Replacement trials on a 66-residue minibinder against a DUF4145 domain-containing protein

What is the target? It is a DUF4145 domain-containing protein from Micrococcales, and the chain shown may be one domain of it.

Target sequence: MVLRRGRGSAADLHERVDVLTCNGCTDRTVVVTERYGHMERNLQHVYPPPGAGVLDPQVPLAVASAYDEGMRCLSIGANRAAAVMFRSALHLFIKDKGDDEAKNERHLKPALKHMKSSGKLHEGLWDWADHLNQLGNEGAHPEDYDEVTAAEASGLGRFVRQLIHLTYEMPAQLKRDQGIPLDGENEA

Where does the binder sit? The modelled site has two faces. One is helical and largely greasy, with Leu125, Trp128, Leu166, Met170 and Leu174 beside the more polar Arg161, Gln162 and His165. The other is built from strands, where Val17, Val30, Val32, His45 and Val46 lie near the acidic Glu15 and Glu34, with Tyr47 and Pro48 at the edge. The structures and the binding outcomes below are all computed; none has been measured.

What is the first template? It is a minibinder whose two helices both contribute to the interface. In its predicted pose, helix 1 runs across both faces: Phe4 packs near the target's Trp128, and Leu22 and Trp26 pack near its Val30. Helix 2 adds Tyr49, Lys53, Tyr56 and Tyr60.

Starting binder sequence: SELFRRVVDAWEAYKAIGHQYLKKIWEVAQAGTMSDDDRREIARLRREYVRKKAEYMRAYLALMAQ

Predicted starting complex, target first:
Amino acid sequence: MVLRRGRGSAADLHERVDVLTCNGCTDRTVVVTERYGHMERNLQHVYPPPGAGVLDPQVPLAVASAYDEGMRCLSIGANRAAAVMFRSALHLFIKDKGDDEAKNERHLKPALKHMKSSGKLHEGLWDWADHLNQLGNEGAHPEDYDEVTAAEASGLGRFVRQLIHLTYEMPAQLKRDQGIPLDGENEA
Amino acid sequence: SELFRRVVDAWEAYKAIGHQYLKKIWEVAQAGTMSDDDRREIARLRREYVRKKAEYMRAYLALMAQ
Repeated sequence: MVLRRGRGSAADLHERVDVLTCNGCTDRTVVVTERYGHMERNLQHVYPPPGAGVLDPQVPLAVASAYDEGMRCLSIGANRAAAVMFRSALHLFIKDKGDDEAKNERHLKPALKHMKSSGKLHEGLWDWADHLNQLGNEGAHPEDYDEVTAAEASGLGRFVRQLIHLTYEMPAQLKRDQGIPLDGENEA
Repeated sequence: SELFRRVVDAWEAYKAIGHQYLKKIWEVAQAGTMSDDDRREIARLRREYVRKKAEYMRAYLALMAQ
């Protein structure tokens, strides 16, 4: 499949599907990779999916690691632990992208509100965050965290995944579509 | 906003169809054979994958142009 993005002398986007076989266990993995012009080839989809799914290399390792652990907790029904890890990913996001006012906030919602007010967080992401119960319970009494449903933990995870995508992955994809090298990426 | 919701929904749909498309390829690979029904389903899933990826790309470009 060929998709054209970017400006200038960009070549077509080349998508490749590969089936990989483990010699030791005969399990198979299907991967989709993309290459824009002569840029590095990037992984887009994997089946069976890893715990966190496929995250762009531009996502900070600390943020990605916390999100991945939250997803692993979800996979075994550990909903309270998943919520803790997803909130940790958000704290790490604020540490990475927040200004001093946001970073000085102890609690997630006030910090995210500062980021929205200063133009560091899209208003749609703030509106979504504002309606998430699990973000309002941080630092409250222990009983407020004891009954996290699967739907609540999953909903928080979906929010964190979308925030990661809009904050880190979409800007990186736009630069790649334009043929602009990213930090830590080289021409293939 | 309407553009923001469009991107969120389109990205989720694109991820979901990508999962289904690769899962079908995986199932055929595990089976070691590909029937005519398998070929038709993979072709259908590929068309849906291409369509939903294109809609996601349009939505994200519209949001970023804002």

1. Trial 1. Judge the Leu22Met and Arg46Glu variant: does predicted binding to the target drop? In the template, Leu22 on helix 1 packs on the target's Val30, Val32, His45, Val46 and Tyr47. Arg46 on helix 2 has no steady target contact.
Result: Yes, it is predicted to drop, and by a large margin, so the template stays as it was. The model finds no dependable placement for the variant, so no new contacts can be read and neither replacement can be singled out.

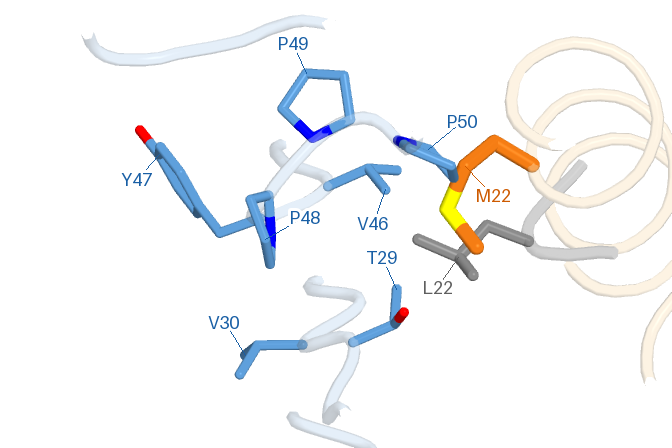
Close-up of Leu22Met, with the old side chain in gray, the new one in orange and target residues including Val30, Val46, Tyr47 and Pro48 in blue. Here and below, any dashes link polar atoms that lie close in one sampled model; only those that persist from model to model count as bonds in the text.

2. Trial 2. How does the Val8Met and Glu12Asp variant compare with the template in its predicted affinity for the target? Both positions are on helix 1. Val8 packs on the target's Gln162, and Glu12 forms a salt bridge with its Arg158.
Result: It is expected to fall short of the template, which is kept. The variant's pose is unreliable, so its contacts are unknown. Aspartate keeps the negative charge but is shorter than glutamate, so it may reach Arg158 less well.

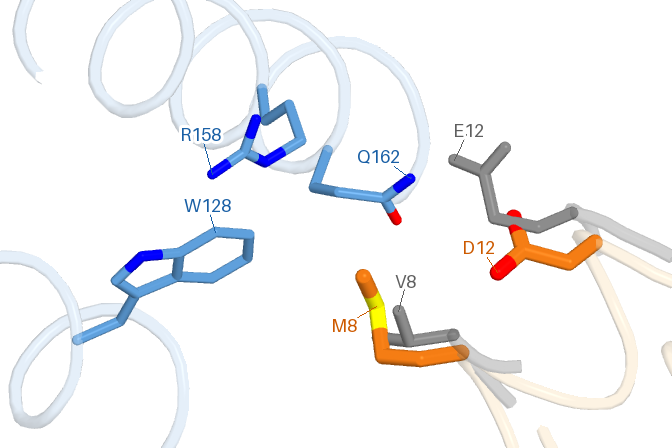
Close-up of Val8Met and Glu12Asp, with the target's Trp128, Arg158 and Gln162.

3. Trial 3. Is the pair Trp11Phe and Gly18Ala bad news for the binder's predicted binding? On helix 1, Trp11 packs on the target's Arg161, Gln162 and His165 and hydrogen-bonds to His165. Gly18, further along, has no steady contact.
Result: No, it is good news: binding is predicted to improve, and both replacements enter the template. Phe11 keeps the packing but gives up the hydrogen bond, Ala18 now packs on the target's His45, and the binder's Tyr49 loses its hydrogen bond to that histidine. The small methyl group of alanine may help by filling space beside His45, though the pair was only tried together.

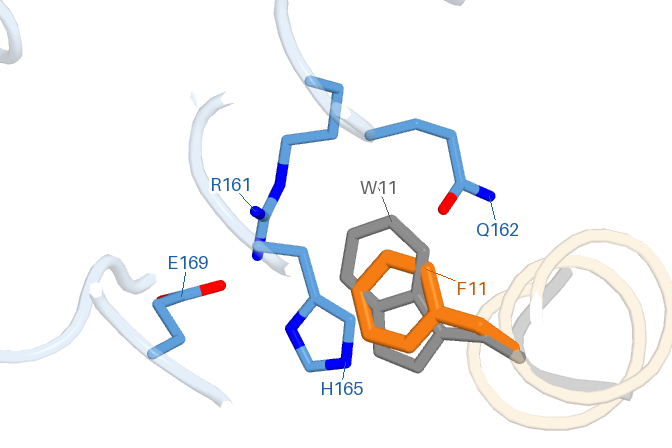
Close-up of Trp11Phe, with the target's Arg161, Gln162, His165 and Glu169.

4. Trial 4. Judge the Val8Gln and Leu63Trp variant: does predicted binding drop? Val8 now packs on the target's Trp128 and Gln162, and its backbone hydrogen-bonds to Gln162. Leu63, on helix 2, only grazes His122, Leu166 and Met170.
Result: Yes, a large drop is predicted, and the template is unchanged. Gln8 holds on to Trp128 alone. Trp63 does gain packing on His122 and Leu166 and a hydrogen bond to His122, but the binder's Val7 loses Met170. Polar glutamine is probably a poorer partner than valine for the greasy surface of Trp128.

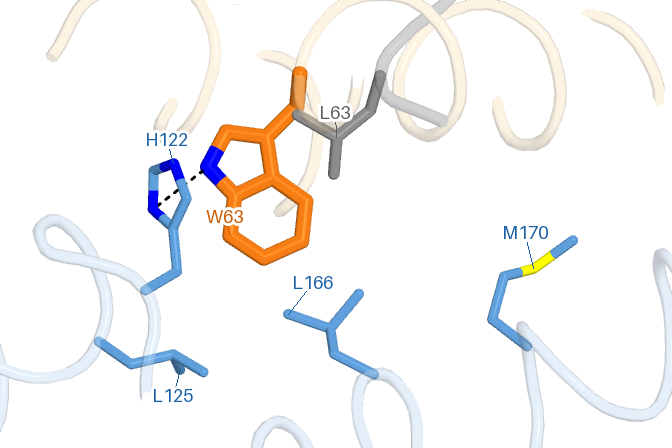
Close-up of Leu63Trp, with the target's His122, Leu125, Leu166 and Met170.

5. Trial 5. How does the Tyr14Pro and Leu63Phe variant compare with the template in modelled affinity? Tyr14, in the middle of helix 1, packs on the target's His45 and hydrogen-bonds to it. Leu63 still makes only slight contact with His122, Leu166 and Met170.
Result: It is predicted to fall far short, and the template is retained. No trustworthy pose emerges. Proline tends to break a helix, which is a likely problem at a position inside helix 1.

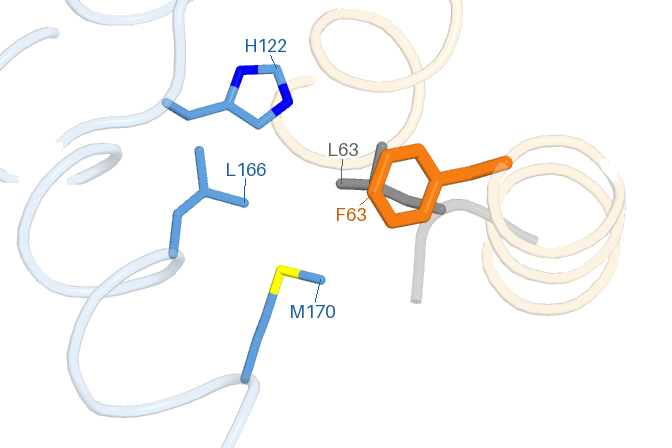
Close-up of Leu63Phe, with the variant laid onto the earlier design's pose and the target's His122, Leu166 and Met170 drawn.

6. Trial 6. Would Glu12Phe together with Leu22Tyr be bad news for predicted binding? Glu12 pairs with the target's Arg158 through a salt bridge, while Leu22 packs on its Val30, Val32, His45, Val46 and Tyr47.
Result: Yes, it is bad news, with binding predicted to be worse, so neither replacement is carried forward. Phe12 packs on Arg158 and Arg161. Tyr22 hydrogen-bonds to Glu15 but packs only on Val32 and His45. Elsewhere, the binder's Val7 loses Met170 and its Tyr14 loses His45. One likely cost is that phenylalanine has no charge with which to answer Arg158.

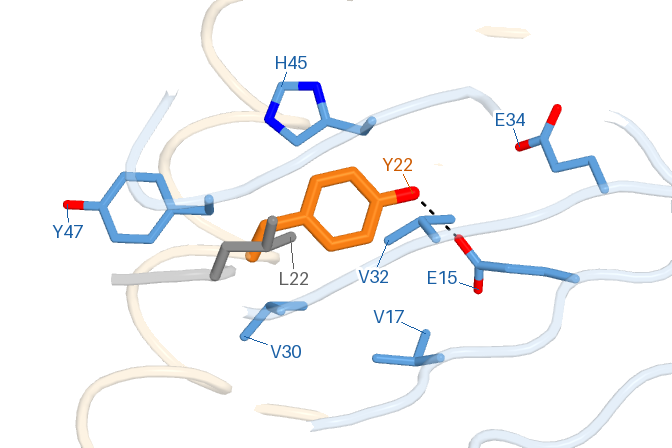
Close-up of Leu22Tyr, with target residues including Glu15, Val30, Val32, His45 and Tyr47.

7. Trial 7. Judge the Ala18Gly and Leu22Ala variant: does predicted binding drop? The first replacement restores the original glycine where Ala18 packs on the target's His45. The second trims Leu22, which packs on Val30, Val32, His45, Val46 and Tyr47.
Result: Yes, it is expected to drop heavily, and the template keeps Ala18 and Leu22. The variant has no settled pose to read. Both new side chains are smaller, so they probably cover less of the target's strand face.

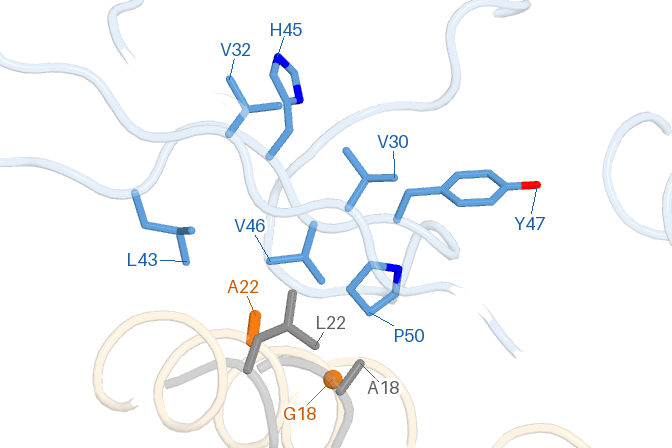
Close-up of Leu22Ala and Ala18Gly, with target residues including Val30, Val32, His45, Val46 and Tyr47.

8. Trial 8. How does the Tyr21Trp and Met57Thr variant compare with the template in predicted affinity? Tyr21, on helix 1, lightly brushes the target's Val17. Met57, on helix 2, has a similarly faint contact with Asp177.
Result: It is predicted to outperform the template, and both replacements are carried forward. Trp21 packs on Val17 and Val32, while Thr57 has no steady contact. On the binder's helix 2, Arg46 gains a salt bridge with the target's Glu15 as Lys53 gives one up, and Tyr49 exchanges its contacts with Glu15 for a hydrogen bond to His45. The larger aromatic surface of tryptophan may suit the two valines, but the pair was not separated.

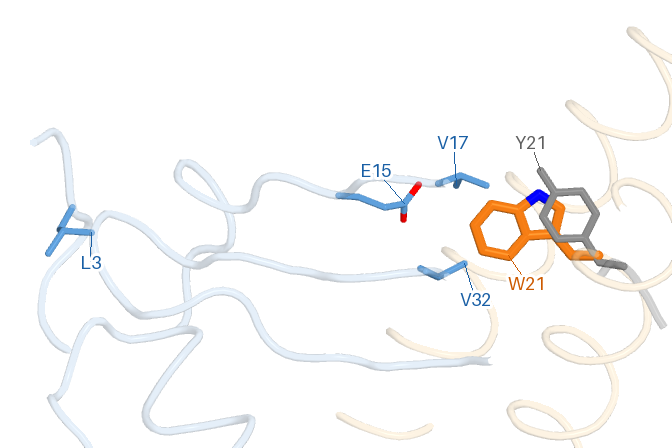
Close-up of Tyr21Trp, with the target's Leu3, Glu15, Val17 and Val32.

9. Trial 9. Is the pair Ala18Tyr and Leu63Lys bad news for predicted binding? Ala18 packs on the target's His45, and Leu63 now packs on its His122.
Result: Yes, very bad news by the prediction, and the template does not change. The modelled pose is too uncertain to show new contacts. Tyrosine is far bulkier than alanine and may not fit in the space beside His45.

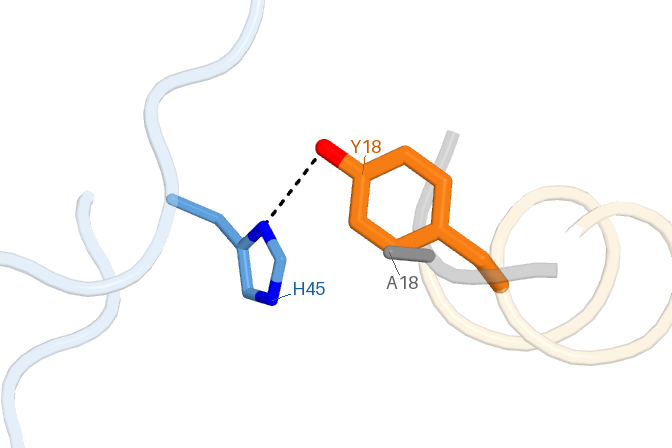
Close-up of Ala18Tyr, with the target's His45.

10. Trial 10. Judge the Trp21Val and Tyr60Phe variant: does predicted binding drop? Trp21 packs on the target's Val17 and Val32. Tyr60, on helix 2, packs on Met170 and Leu174.
Result: Yes, it is predicted to drop by a wide margin, and the template remains in place. No reliable pose is available. Valine is much smaller than tryptophan and probably covers less of the target's valines; any effect of Tyr60Phe cannot be told apart.

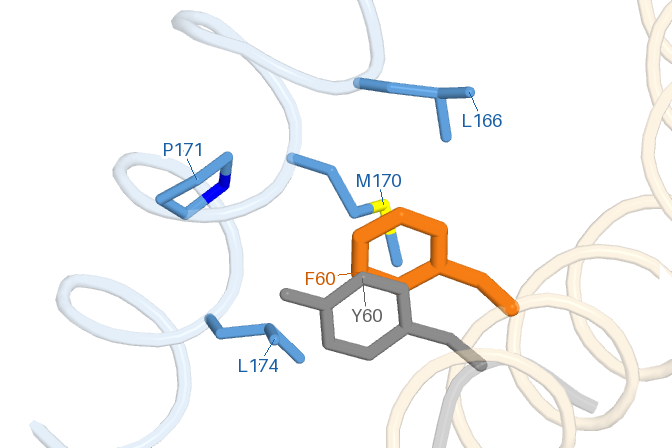
Close-up of Tyr60Phe, with the target's Leu166, Met170, Pro171 and Leu174.

11. Trial 11. How does the Ala29Tyr and Leu61Met variant compare with the template in modelled affinity? Near the end of helix 1, the backbone of Ala29 hydrogen-bonds to the target's Arg28. On helix 2, Leu61 has a marginal contact with Leu174.
Result: It is predicted to fall far short, so the template stands. The variant cannot be placed with any certainty, and the known contacts do not explain so large a loss.

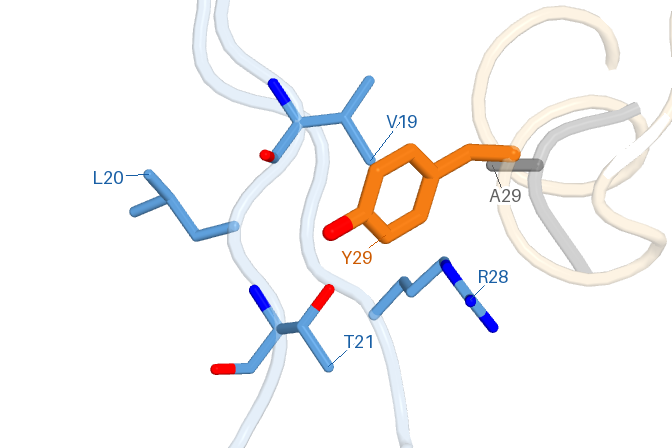
Close-up of Ala29Tyr, with the variant laid onto the earlier design's pose and the target's Val19, Leu20, Thr21 and Arg28 drawn.

12. Trial 12. Are Met34Glu and Tyr56Arg bad news for the binder's predicted binding? Met34 lies in the loop between the helices and has no steady target contact. Tyr56, on helix 2, packs on the target's His165 and Met170 and hydrogen-bonds to His165.
Result: No, they are good news, with a large predicted gain, and both join the template. The binder's Glu34 still has no steady contact. Arg56 keeps the packing on His165 and Met170 without the hydrogen bond. Val7 gains packing on Leu166, while Phe4 loses His122. These modest shifts do not account for the size of the gain, nor do they show which replacement matters.

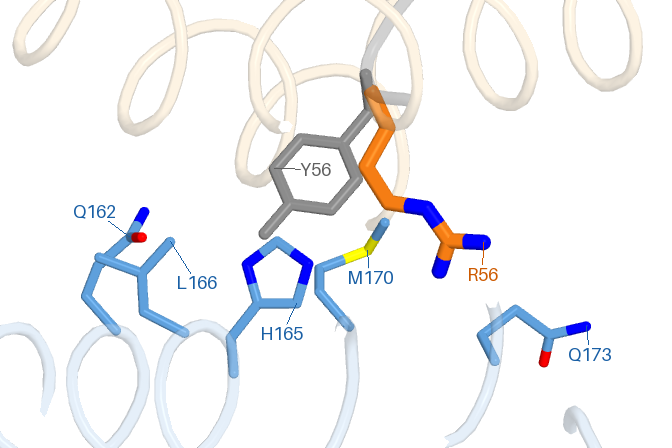
Close-up of Tyr56Arg, with the target's Gln162, His165, Leu166, Met170 and Gln173.

13. Trial 13. Judge the Phe4Asn and Tyr60Asp variant: does predicted binding drop? Phe4, near the start of helix 1, packs on the target's Gly124, Leu125 and Trp128. Tyr60 packs on its Leu166, Met170, Pro171 and Leu174.
Result: Yes, it is expected to drop sharply, and the template is kept. Asn4 retains only Gly124, and Asp60 only Met170. The binder's Met64 picks up Met170, but Arg56 loses it, and the backbone hydrogen bond from Val8 to Gln162 disappears. Small polar or charged side chains are probably a poor match for these greasy surfaces.

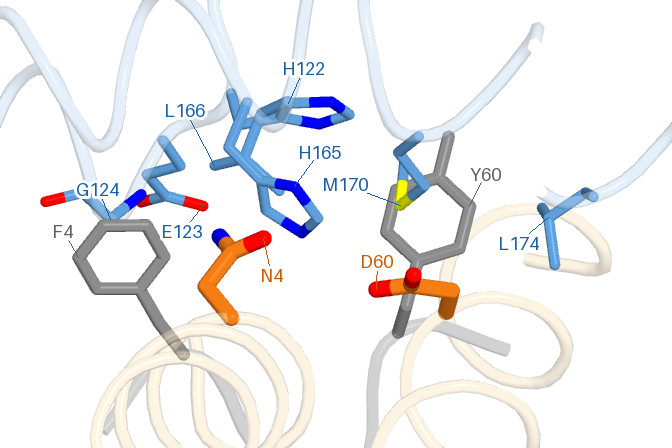
Close-up of Tyr60Asp and Phe4Asn, with target residues including Gly124, Leu166, Met170 and Leu174.

14. Trial 14. How does the Phe4His and Tyr49Leu variant compare with the template in predicted affinity? Phe4 packs on the target's Gly124, Leu125 and Trp128. Tyr49, on helix 2, packs on His45 and hydrogen-bonds to it.
Result: It is predicted to fall well short, and neither replacement is kept. The pose is not dependable enough to read. The leucine side chain cannot form a hydrogen bond, so the one to His45 is probably lost.

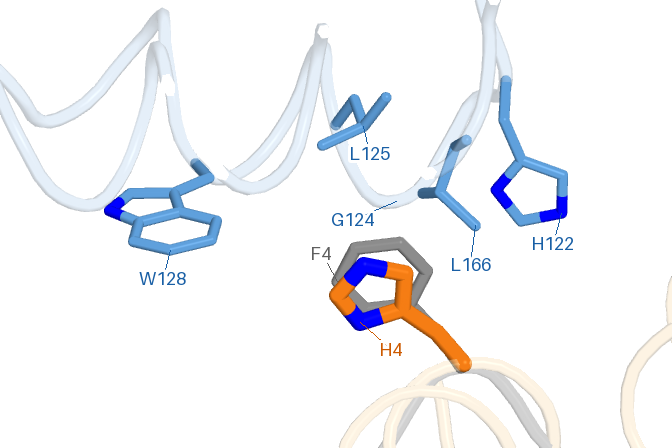
Close-up of Phe4His, with the target's His122, Gly124, Leu125, Trp128 and Leu166.

15. Trial 15. Is the pair Lys23Phe and Ala29Tyr bad news for predicted binding? Lys23, on helix 1, packs on the target's Tyr47, and the backbone of Ala29 hydrogen-bonds to Arg28.
Result: Neither good nor bad: predicted binding is about the same, and the template is left as it was. Phe23 still packs on Tyr47. Tyr29 packs on Val19 and Arg28, but its backbone hydrogen bond is gone, as is the one from the binder's Gln30 to Arg28. The added packing may roughly offset those losses.

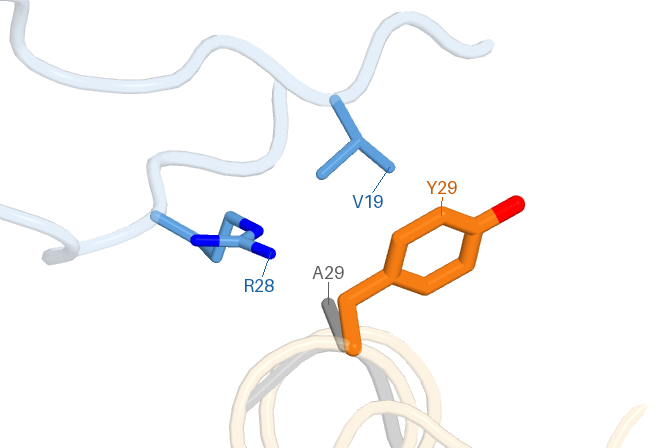
Close-up of Ala29Tyr, with the target's Val19 and Arg28.

16. Trial 16. Judge the Val7Leu and Leu63Arg variant: does predicted binding drop? Val7, on helix 1, packs on the target's Leu166, and Leu63, on helix 2, packs on its His122.
Result: Yes, it is predicted to drop, and the template holds. Leu7 still packs on Leu166, and Arg63 both packs on His122 and hydrogen-bonds to it. The binder's Phe4 gains His122, while its Gln30 loses packing on Arg28. The contacts do not explain the decline.

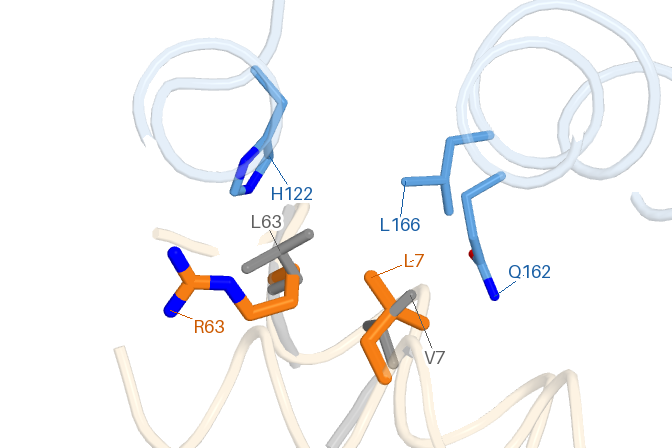
Close-up of Val7Leu and Leu63Arg, with the target's His122, Gln162 and Leu166.

17. Trial 17. How does the Leu22Gln and Tyr60Met variant compare with the template in modelled affinity? Leu22 packs on the target's Val30, Val32, His45, Val46 and Tyr47, and Tyr60 on its Leu166, Met170, Pro171 and Leu174.
Result: It is predicted to fall far short, and the template is not altered. The binder takes up a different pose, in which Gln22 packs on Pro48 and Pro50, and Met60 keeps Leu166 and Met170. Polar glutamine is probably ill suited to the valine-rich patch that leucine covers.

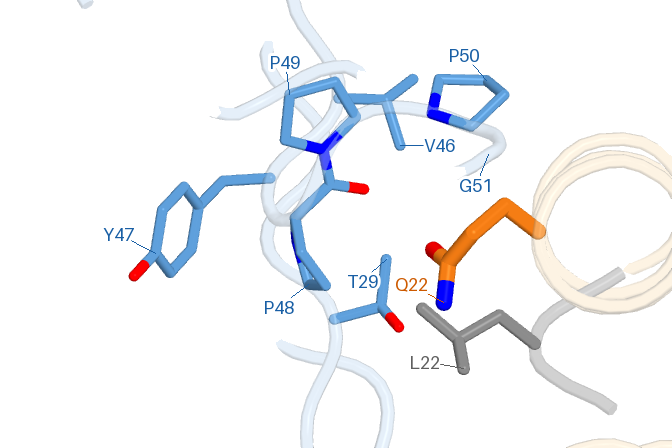
Close-up of Leu22Gln, with target residues including Val46, Tyr47, Pro48 and Pro50.

Which design is predicted to be best overall? It is the template set in trial 12, which carries Trp11Phe, Gly18Ala, Tyr21Trp, Met34Glu, Tyr56Arg and Met57Thr. Its binding is predicted to be far better than that of the starting design.

Final binder sequence: SELFRRVVDAFEAYKAIAHQWLKKIWEVAQAGTESDDDRREIARLRREYVRKKAERTRAYLALMAQ

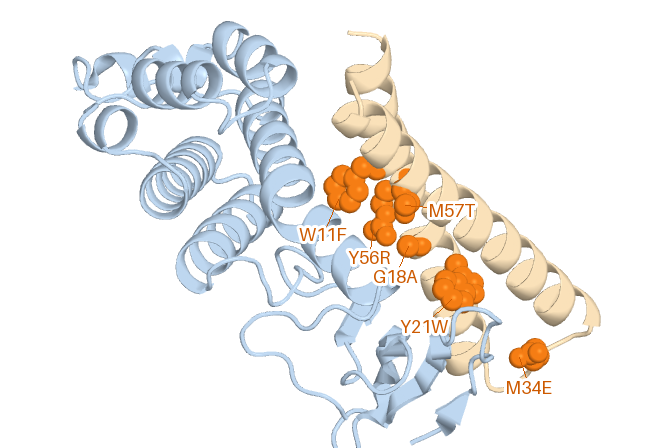
The whole final complex, with the target in pale blue, the binder in pale orange and the side chains that differ from the start as orange spheres.

What does this target want from a binder? On the strand face, the predictions favor leucine at position 22, which covers Val30, Val32, Val46 and Tyr47; methionine, tyrosine, alanine and glutamine all appear in weaker variants, though always beside a second replacement. They also favor a small alanine at 18 beside His45, and tryptophan at 21 over Val17 and Val32. Tyrosines at 14 and 49 suit His45, and basic residues at 46 and 53 suit Glu15 and Glu34.

On the helical face, the predictions favor phenylalanine at 4 against Leu125 and Trp128, valine at 8, phenylalanine at 11, and tyrosine at 60 along Leu166, Met170 and Leu174. Arginine at 56 belongs to the variant with the largest predicted gain, but its own share is unknown.

What is best avoided? The predictions speak against polar or acidic side chains at 4 and 60, proline within helix 1, and either glycine or a bulky tyrosine at 18. Every replacement of Leu63 came in a weaker variant, even those that gained contacts with His122, so added contacts alone do not assure better predicted binding. Position 29 looks more tolerant, since tyrosine there sat in one much weaker variant and in one that matched the template. Because replacements came in pairs, each of these lessons is a preference to test, not a rule.